# Tuning a nanobody against an HxlR-type helix-turn-helix protein

The surface this nanobody covers is mostly helical. It takes in the end of one helix and the loop after it, the side of another helix, and a little neighboring strand, mixing hydrophobic and charged side chains. It belongs to our target, an HTH hxlR-type domain-containing protein from Actinomycetota.

Target sequence: MTARKLAPPERSGGASCPVIEGVMGVLGRAWAGAVIEALLVGNTRFTEIARYVGGATDAVLSARLKELCARGLVIRHVEPGPPVSVTYTLTEAGHDAAPVLEAIRAYGQAHPEVTALT

Starting nanobody: QVQLVESGGALVQPGGSLRLSCAASGRTSSLSAARWYRQAPGKEREWVAYISLSNGFALYEDSVKGRFTISRDDARNTVYLQMNSLKPEDTAVYYCAADSIRRNRPNDYWGQGTQVTVSS

The two are predicted to dock like this:
């Protein structure tokens, strides 16, 4: 399979870089980072992930997991048998989000006014 | 097959330090990540630290951040947990676990655990 290559934009470092916008369309979704972190620390079952994340409804969490699967960051595994077992794991791309999430966390800690919530 | 063996658990005073080891043997080239967990008496097992075996990036549970450091020695197929400024709350059996690339599953392998006790 041939990789698709986009022409570089003339304005490097601009605010509307397509690569950054594409990544933020995945990682910038509510609870996406928390779900990835839950998987990074070894949770694989929906109930474990939900407990780790702690604030998302089951419907939102399920939607986020589906989106992460569709974008290639997560794999959903179904193991047949009594009972059927469903687990979630990170792909290589999902694992490589860890440094990105840590940089976001460090940024928020360094700039608390940006993350001030009411 | 991979086997994990923890070592280095001991009785130490509060404020003390320990280094735990998790030695891997067998088909260790298939490992992609390692984690430390701990389980105190009567409590659920909890995650402590993570390290990627491909790039060395590490994550820590909040209560140990700044006190514990996970590291690796690829030549010895060993992962370490350096524990500093130990507190009585750190008392637990410590387990290492590792991911297998081939099974694409986290925590496919577990050690038997090593006891850490922090008390006067």
């Amino acid at each position: 399979m041939t990789a698709r290559k986009l022409a570089p934009p003339e304005r490097s470092g601009g605010a509307s870089c397509p690569v950054i916008e594409g990544v933020m369309g995945v990682l910038g979704r509510a609870w996406a980072g928390a779900v990835i972190e839950a998987l990074l620390v070894g949770n694989t079952r929906f109930t474990e992930i939900a407990r780790y994340v702690g604030g998302a409804t089951d419907a939102v969490l399920s939607a986020r997991l589906k989106e992460l699967c569709a974008r290639g960051l997560v794999i959903r595994h179904v193991e047949p048998g009594p009972p059927v077992s469903v687990t979630y794991t990170l792909t290589e791309a999902g694992h490589d989000a860890a440094p990105v999430l840590e940089a976001i966390r460090a940024y928020g800690q360094a700039h608390p006014e940006v993350t001030a919530l009411t | 097959q991979v086997q994990l063996v923890e070592s280095g658990g001991a009785l130490v005073q509060p404020g003390g330090s320990l280094r735990l080891s998790c030695a891997a043997s067998g088909r260790t080239s298939s490992l992609s990540a390692a984690r430390w967990y701990r389980q105190a008496p009567g409590k659920e097992r909890e995650w402590v630290a993570y390290i990627s075996l491909s790039n060395g990036f590490a994550l820590y549970e909040d209560s140990v951040k700044g006190r514990f450091t996970i590291s690796r020695d690829d030549a010895r197929n060993t992962v370490y947990l350096q524990m500093n400024s130990l507190k009585p709350e750190d008392t637990a059996v410590y387990y290492c676990a590792a991911d297998s690339i081939r099974r694409n599953r986290p925590n496919d392998y577990w050690g038997q655990g090593t006891q850490v006790t922090v008390s006067s």

All structures and binding effects described here come from a structure prediction model, with no laboratory measurement behind them. A script picks the mutations and applies them to the working design, meaning the best one so far. Residues are numbered sequentially along each chain, without an antibody numbering scheme.

## 1. F57Y

The mutation F57Y, in the binder's CDR2 loop, leaves predicted affinity about the same. Tyrosine adds a hydroxyl to the ring, but the model cannot place the nanobody reliably with either residue, so there are no trustworthy contacts to compare. The starting sequence remains the working design.

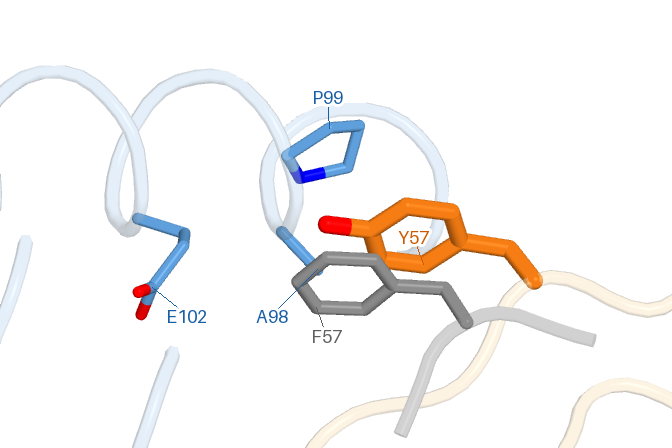
F57Y near target Ala98, Pro99 and Glu102, with the old side chain in gray, the new one in orange and target residues in blue. Only one of the repeated predictions is pictured each time, with dashes for its possible hydrogen bonds; only those that persist from model to model count as bonds in the text.

## 2. F57P, P106L and N107Q

Combining F57P in CDR2 with P106L and N107Q in CDR3 sends computed binding down. The docking is still uncertain, so contacts cannot explain the drop, and no single mutation can be blamed. None is kept.

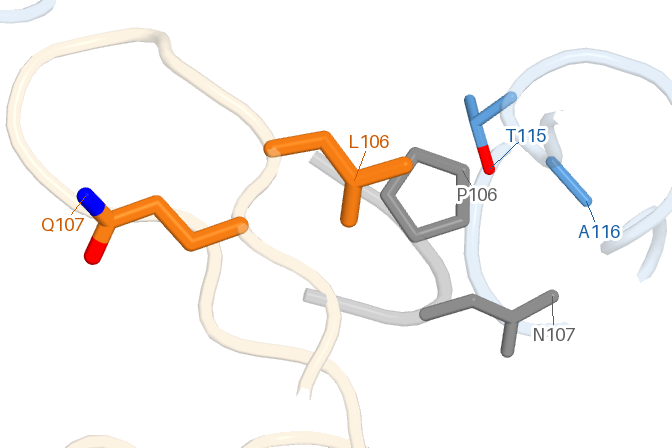
P106L and N107Q near target Thr115 and Ala116, with the old binder laid onto the new pose.

## 3. S54R

With S54R in CDR2, predicted affinity is far higher. The nanobody now has a well-defined position, in which its Arg54 lies against target Glu92 and forms salt bridges with Glu92 and Asp96. These acids sit about a helical turn apart, and a long, positive arginine can span them as serine cannot. That probably anchors the complex. This becomes the working design.

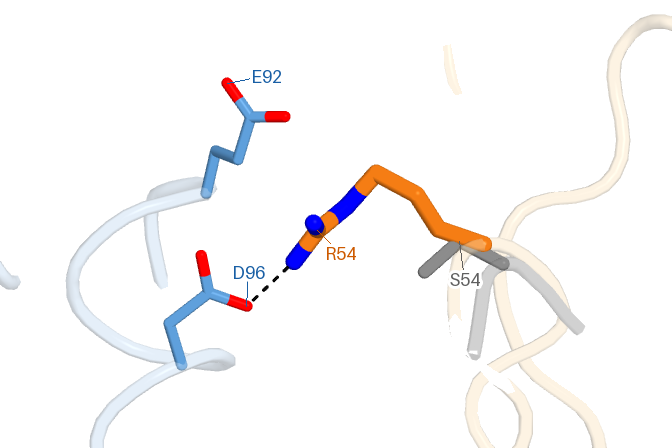
S54R with target Glu92 and Asp96.

## 4. R35L

R35L, in CDR1, has a strongly negative predicted effect. Binder Arg35 donates a hydrogen bond to the backbone of target Leu40 and rests against Val41 and Gly42. Leucine keeps only the Val41 contact, and its side chain cannot hydrogen bond. A new hydrogen bond from binder Ser32 to target His95 apparently falls short of compensating, so Arg35 stays.

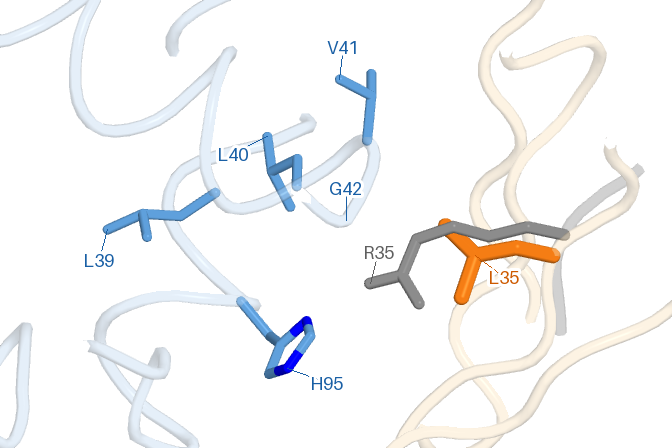
R35L with target Leu39, Leu40, Val41, Gly42 and His95.

## 5. F57W

Computed binding goes down with F57W. Binder Phe57 covers target Ala98, Pro99 and Glu102, while the larger tryptophan retains only Pro99. Salt bridges shift too: binder Asp62 gains one with target Arg105, the binder's own Arg105 gains one with target Glu79, and binder Glu44 loses its link to target Arg51. The bigger ring may fit this helix face less well, and Phe57 is retained.

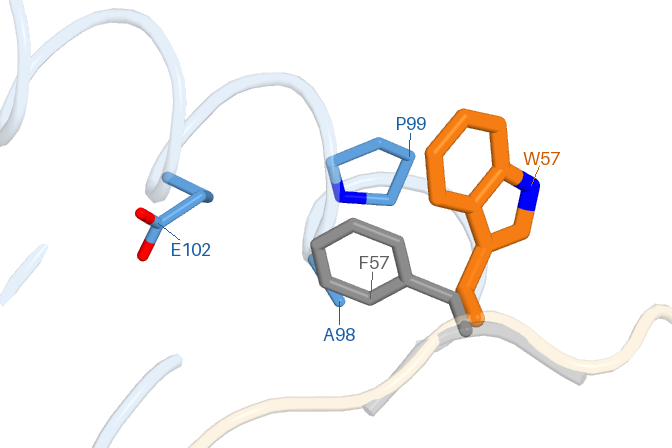
F57W with target Ala98, Pro99 and Glu102.

## 6. I101K

The CDR3 mutation I101K gives higher predicted affinity. Neither isoleucine nor lysine holds a consistent contact with the target, so the contacts do not explain the gain. One possibility is that a positive charge is welcome near an acidic surface. Lys101 joins Arg54 in the working design.

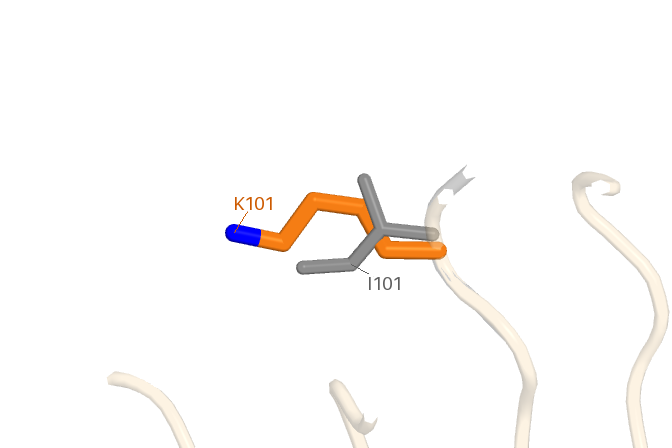
I101K, with no target residue near enough to draw.

## 7. D99H

For D99H, also in CDR3, the predicted effect is negative. Aspartate and histidine each just graze target His95, but binder Asn104 loses its hydrogen bond to target Thr89. The bulkier ring may disturb the loop from its base. The working design keeps Asp99.

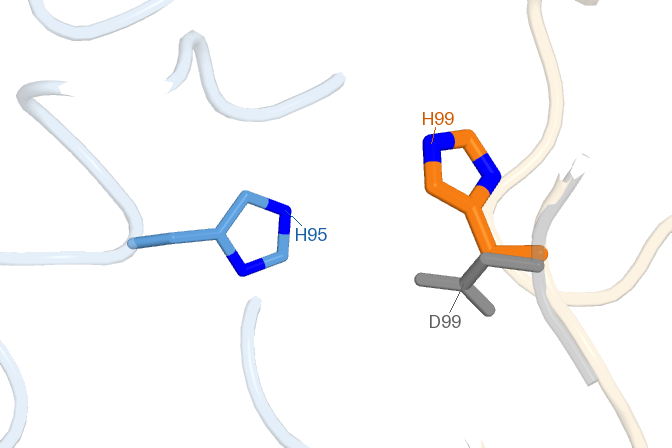
D99H beside target His95.

## 8. R35N, R54K and L59Q

When R35N in CDR1 arrives with R54K and L59Q in CDR2, computed binding falls steeply. The model no longer settles on a convincing complex. Previously, binder Arg35 held the target's Leu40 backbone, Arg54 bridged target Glu92 and Asp96, and Leu59 leaned on target Glu102. Replacing the arginines is a plausible cause, though the effects cannot be separated. The design is dropped.

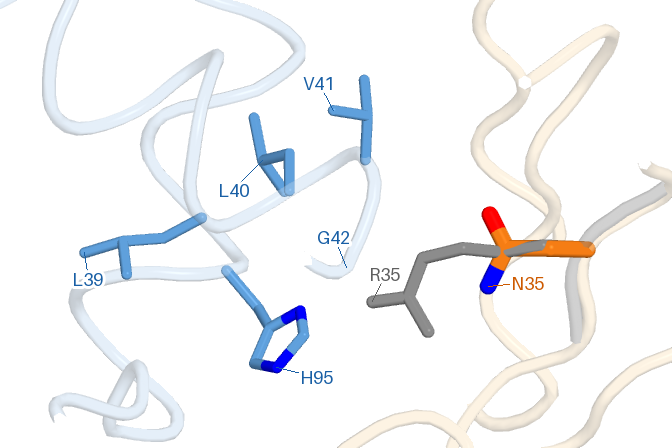
R35N near target Leu39, Leu40, Val41, Gly42 and His95, with the variant laid onto the earlier design's pose.

## 9. S52R

Predicted affinity is essentially unchanged by S52R in CDR2. Binder Ser52 has no lasting contact, whereas Arg52 forms salt bridges with target Glu92 and Asp96 and lies against His95. However, binder Arg54 already serves those acids, and it now loses its packing against Glu92. The arginines may be sharing one job, which would explain why the new contacts add so little. The mutation is not adopted here.

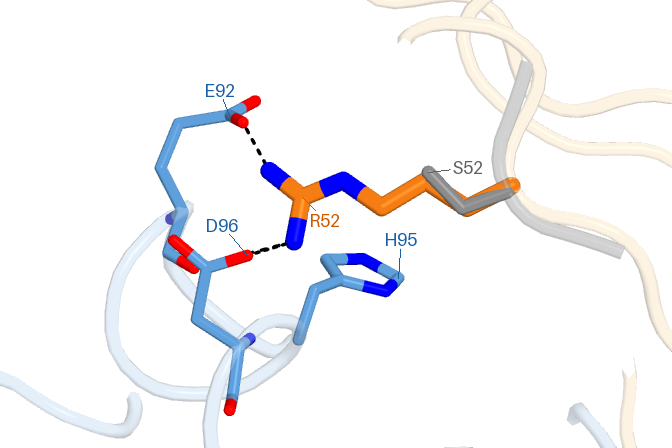
S52R with target Glu92, His95 and Asp96.

## 10. R54S

R54S restores the original serine, and predicted affinity is far lower. The salt bridges to target Glu92 and Asp96 vanish, and the short serine finds no stable partner. This mirrors design 3 and supports the idea that the acidic patch needs a long, positive side chain. Arg54 stays.

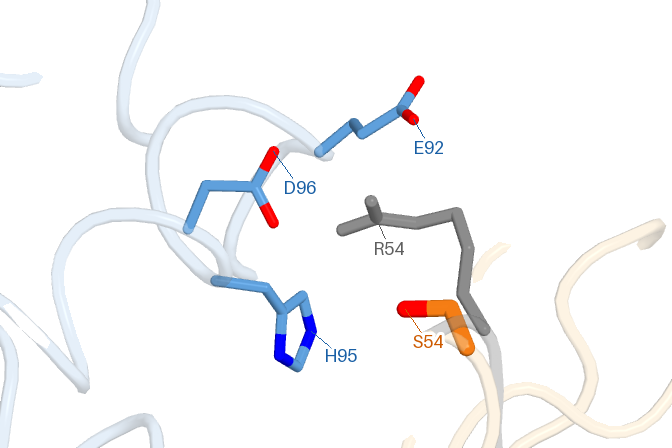
R54S with target Glu92, His95 and Asp96.

## 11. P106A

Computed binding goes up with P106A in CDR3. Binder Pro106 presses on target Thr44 and Thr89, which alanine only brushes. Elsewhere, binder Asn104 gains a backbone hydrogen bond with target His77, binder Arg105 pairs with target Glu79, and binder Leu59 reaches target Leu40. A smaller, less constrained residue seems to let the loop settle more favorably. Ala106 is carried forward.

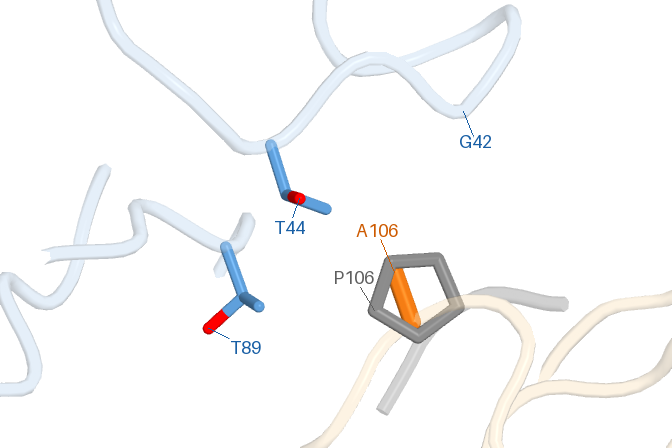
P106A with target Gly42, Thr44 and Thr89.

## 12. A33M, Y50P and L59Y

Together, A33M in CDR1 and Y50P and L59Y in CDR2 have a large negative predicted effect. Binder Tyr50 normally sits against target Leu40 and His95 and hydrogen bonds to the histidine, while proline merely skims Leu40 and Val41. The backbone hydrogen bond between binder Asn104 and target His77 also goes.

There are gains as well. Binder Met33 meets target His95, and Tyr59 spreads over target Glu37, Leu40, Leu101, Glu102 and Arg105, hydrogen bonding to Glu37 and Arg105. Binder Tyr60 and Asp62 also engage that arginine. Losing Tyr50 to a strand-distorting proline may outweigh all this, but the design does not isolate it. All three mutations are discarded.

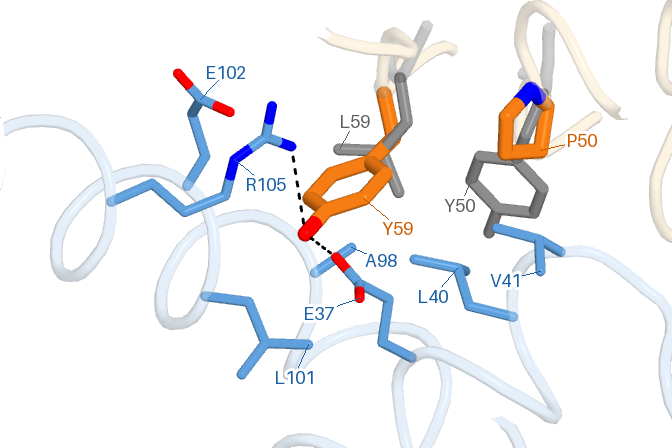
L59Y and Y50P with target Glu37, Leu40, Val41, Ala98, Leu101, Glu102 and Arg105.

## 13. F57W

On a working design that now carries Lys101 and Ala106, F57W again lowers predicted affinity. This time tryptophan touches target Ala98, Pro99 and Glu102 just as phenylalanine does, so lost contacts cannot account for both results. A subtler mismatch of shape is possible. Phe57 remains.

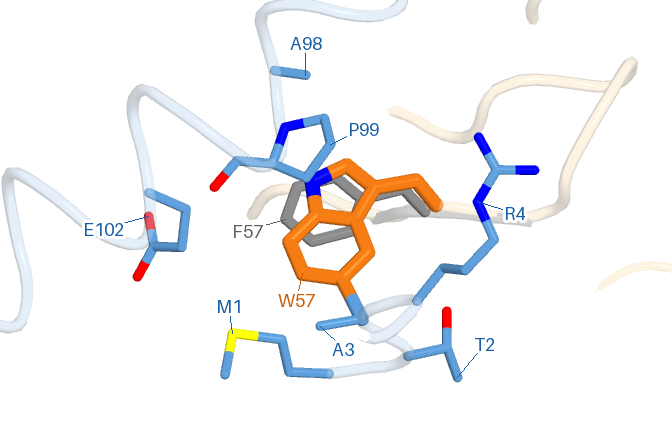
F57W with target Ala98, Pro99 and Glu102, plus Met1 through Arg4.

## 14. A33V, S52R and D108A

This design makes A33V in CDR1, S52R in CDR2 and D108A in CDR3, and the predicted effect is positive. Binder Val33 rests on target His95, which alanine hardly reached. Arg52 again bridges target Glu92 and Asp96 and contacts His95, while binder Lys101 takes over from Arg54 in packing against Glu92. Position 108 has no regular contact before or after, though removing a negative charge may suit an acidic target surface.

S52R alone was neutral in an earlier background, so the gain could come from its companions or from the combination. All three enter the working design.

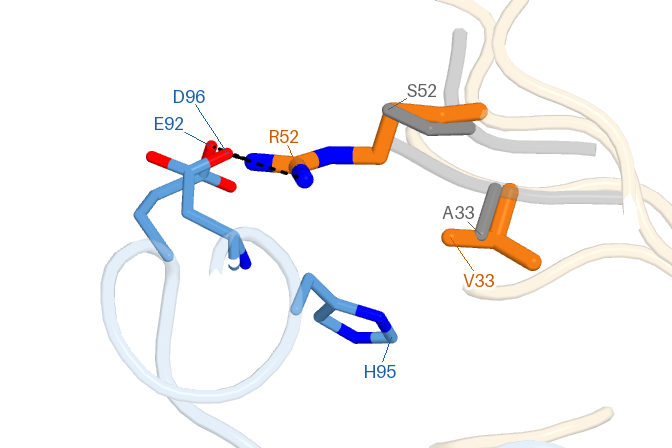
S52R and A33V with target Glu92, His95 and Asp96.

## 15. Y50Q

Y50Q in CDR2 brings computed binding down. Glutamine hydrogen bonds to the backbone of target Leu40, but gives up tyrosine's packing against Leu40 and His95 and its hydrogen bond to His95. Binder Arg35 also slips off target Gly42, and binder Lys101 off target Glu92. The site appears to favor a broad ring with a polar tip, so Tyr50 is kept.

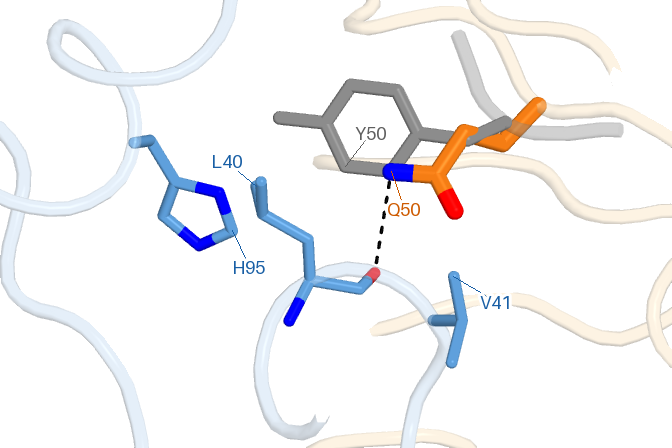
Y50Q with target Leu40, Val41 and His95.

## 16. D99G

With D99G in CDR3, computed binding holds about level. The faint contact with target His95 disappears, while binder Arg103 gains a backbone hydrogen bond with target His77 and binder Asn104 gains hydrogen bonds with target Glu79 and Thr87. Glycine's flexibility may offset these gains. Aspartate thus looks dispensable, suggesting that histidine itself was the trouble in design 7. The working design is unchanged.

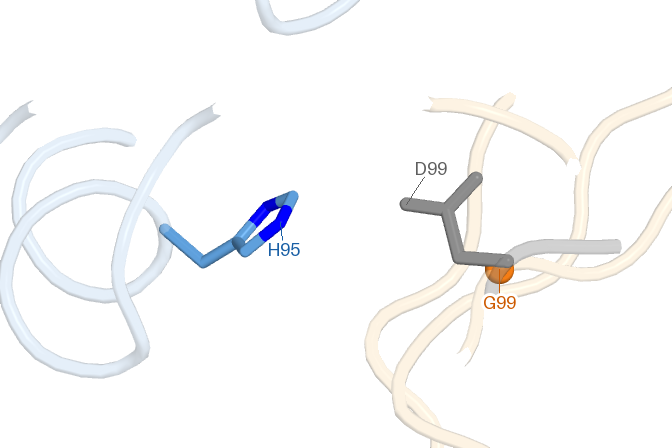
D99G beside target His95.

## 17. R35D

Predicted affinity is much lower after R35D in CDR1. Aspartate scarcely reaches target Leu40, losing arginine's backbone hydrogen bond there and its contacts with Val41 and Gly42. Binder Glu44 also loses its salt bridge to target Arg51. Like leucine, aspartate lacks both reach and a side-chain hydrogen bond donor, which probably matter at a helix end with exposed carbonyls. Arg35 is retained.

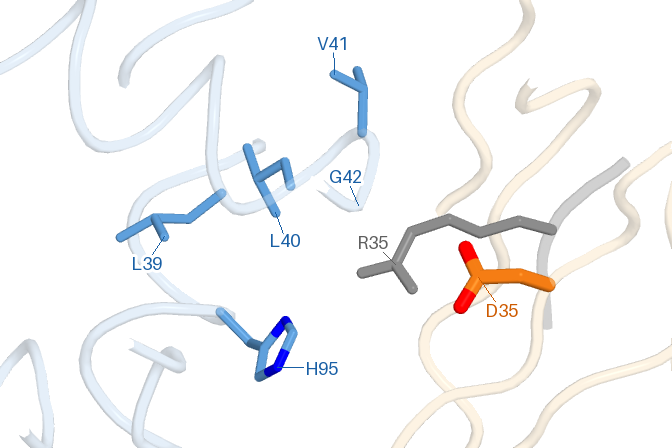
R35D with target Leu39, Leu40, Val41, Gly42 and His95.

## 18. R35Y, Y50L and K101N

R35Y, Y50L and K101N alter all three CDRs, and computed binding drops sharply. In the working design, these positions engage target Leu40 through Gly42, His95 and Glu92, but the variant cannot be docked with any certainty. That fits the earlier sensitivity of binder positions 35 and 50, without showing which mutation matters most. None is carried forward.

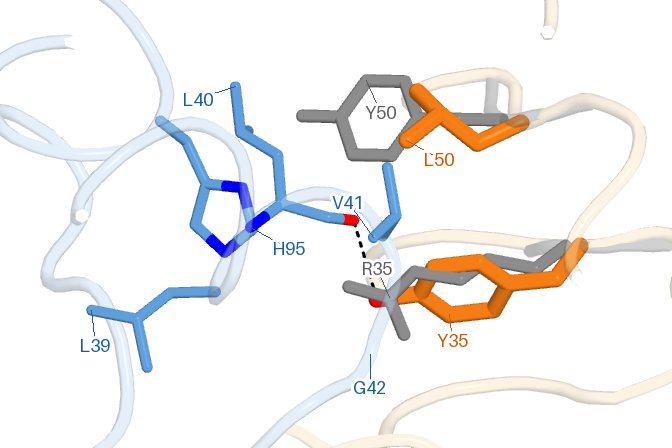
R35Y and Y50L near target Leu39, Leu40, Val41, Gly42 and His95.

## 19. A106F

The predicted effect of A106F in CDR3 is strongly negative. Where alanine only grazes target Thr89, phenylalanine presses on Gly42, Thr44 and Thr89, and binder Asn104 gains contacts with target Ile75, His77 and Thr89. Yet binder Arg35 loses its packing against target Val41 and Gly42, and binder Tyr37 loses its hydrogen bond to the Val41 backbone. The ring seems to wedge apart a more valuable part of the interface. Ala106 stays.

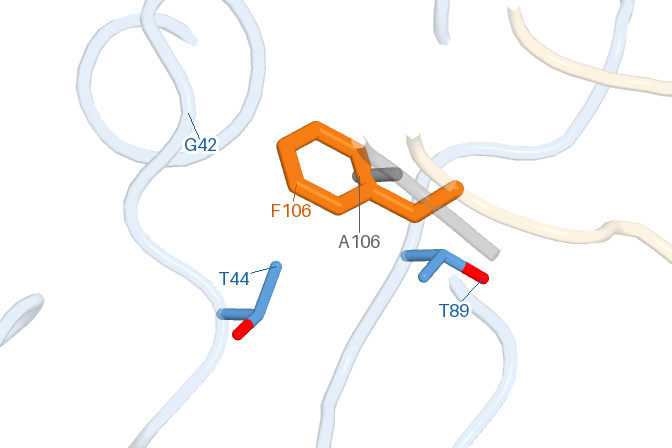
A106F with target Gly42, Thr44 and Thr89.

## What this target wants from a binder

Design 14 is the best overall, carrying A33V, S52R, S54R, I101K, P106A and D108A. Its predicted affinity is far higher than that of the starting nanobody, and its interface is modelled with confidence.

Final nanobody: QVQLVESGGALVQPGGSLRLSCAASGRTSSLSVARWYRQAPGKEREWVAYIRLRNGFALYEDSVKGRFTISRDDARNTVYLQMNSLKPEDTAVYYCAADSKRRNRANAYWGQGTQVTVSS

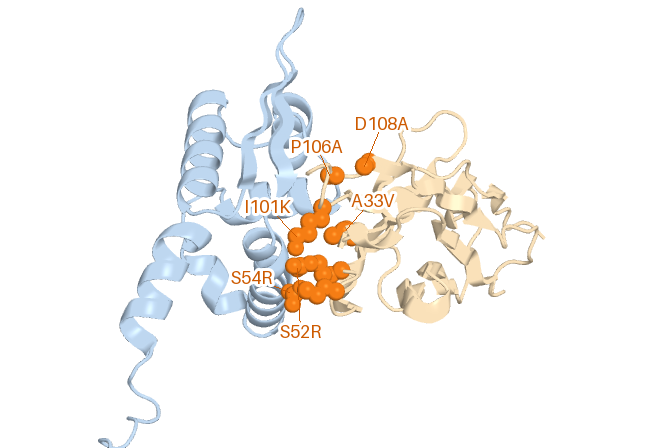
The final complex, with the target in pale blue, the binder in pale orange and side chains that differ from the start as orange spheres.

The predictions favor long, positive side chains facing target Glu92 and Asp96. Binder Arg54 has the clearest support. Arg52 and Lys101 join it at that patch, with Val33 against nearby target His95, although the individual value of Arg52 and Val33 is unproven.

Around target Leu40 through Gly42, the predictions favor a far-reaching hydrogen bond donor, binder Arg35, and a ring with a polar tip, Tyr50, which also holds target His95. Further along the interface, binder position 57 does better with phenylalanine than tryptophan, and position 106 does best with a small alanine. Binder framework residues Tyr37 and Trp47 contact target Val41, and Glu44 pairs with target Arg51, but these were never mutated.

The computed results argue against replacing Arg35, Tyr50 or Arg54, and against adding bulk at binder positions 99 and 106. They also caution against chasing extra contacts, which bring no predicted benefit in the designs that loosen the hold on target Leu40 through Gly42.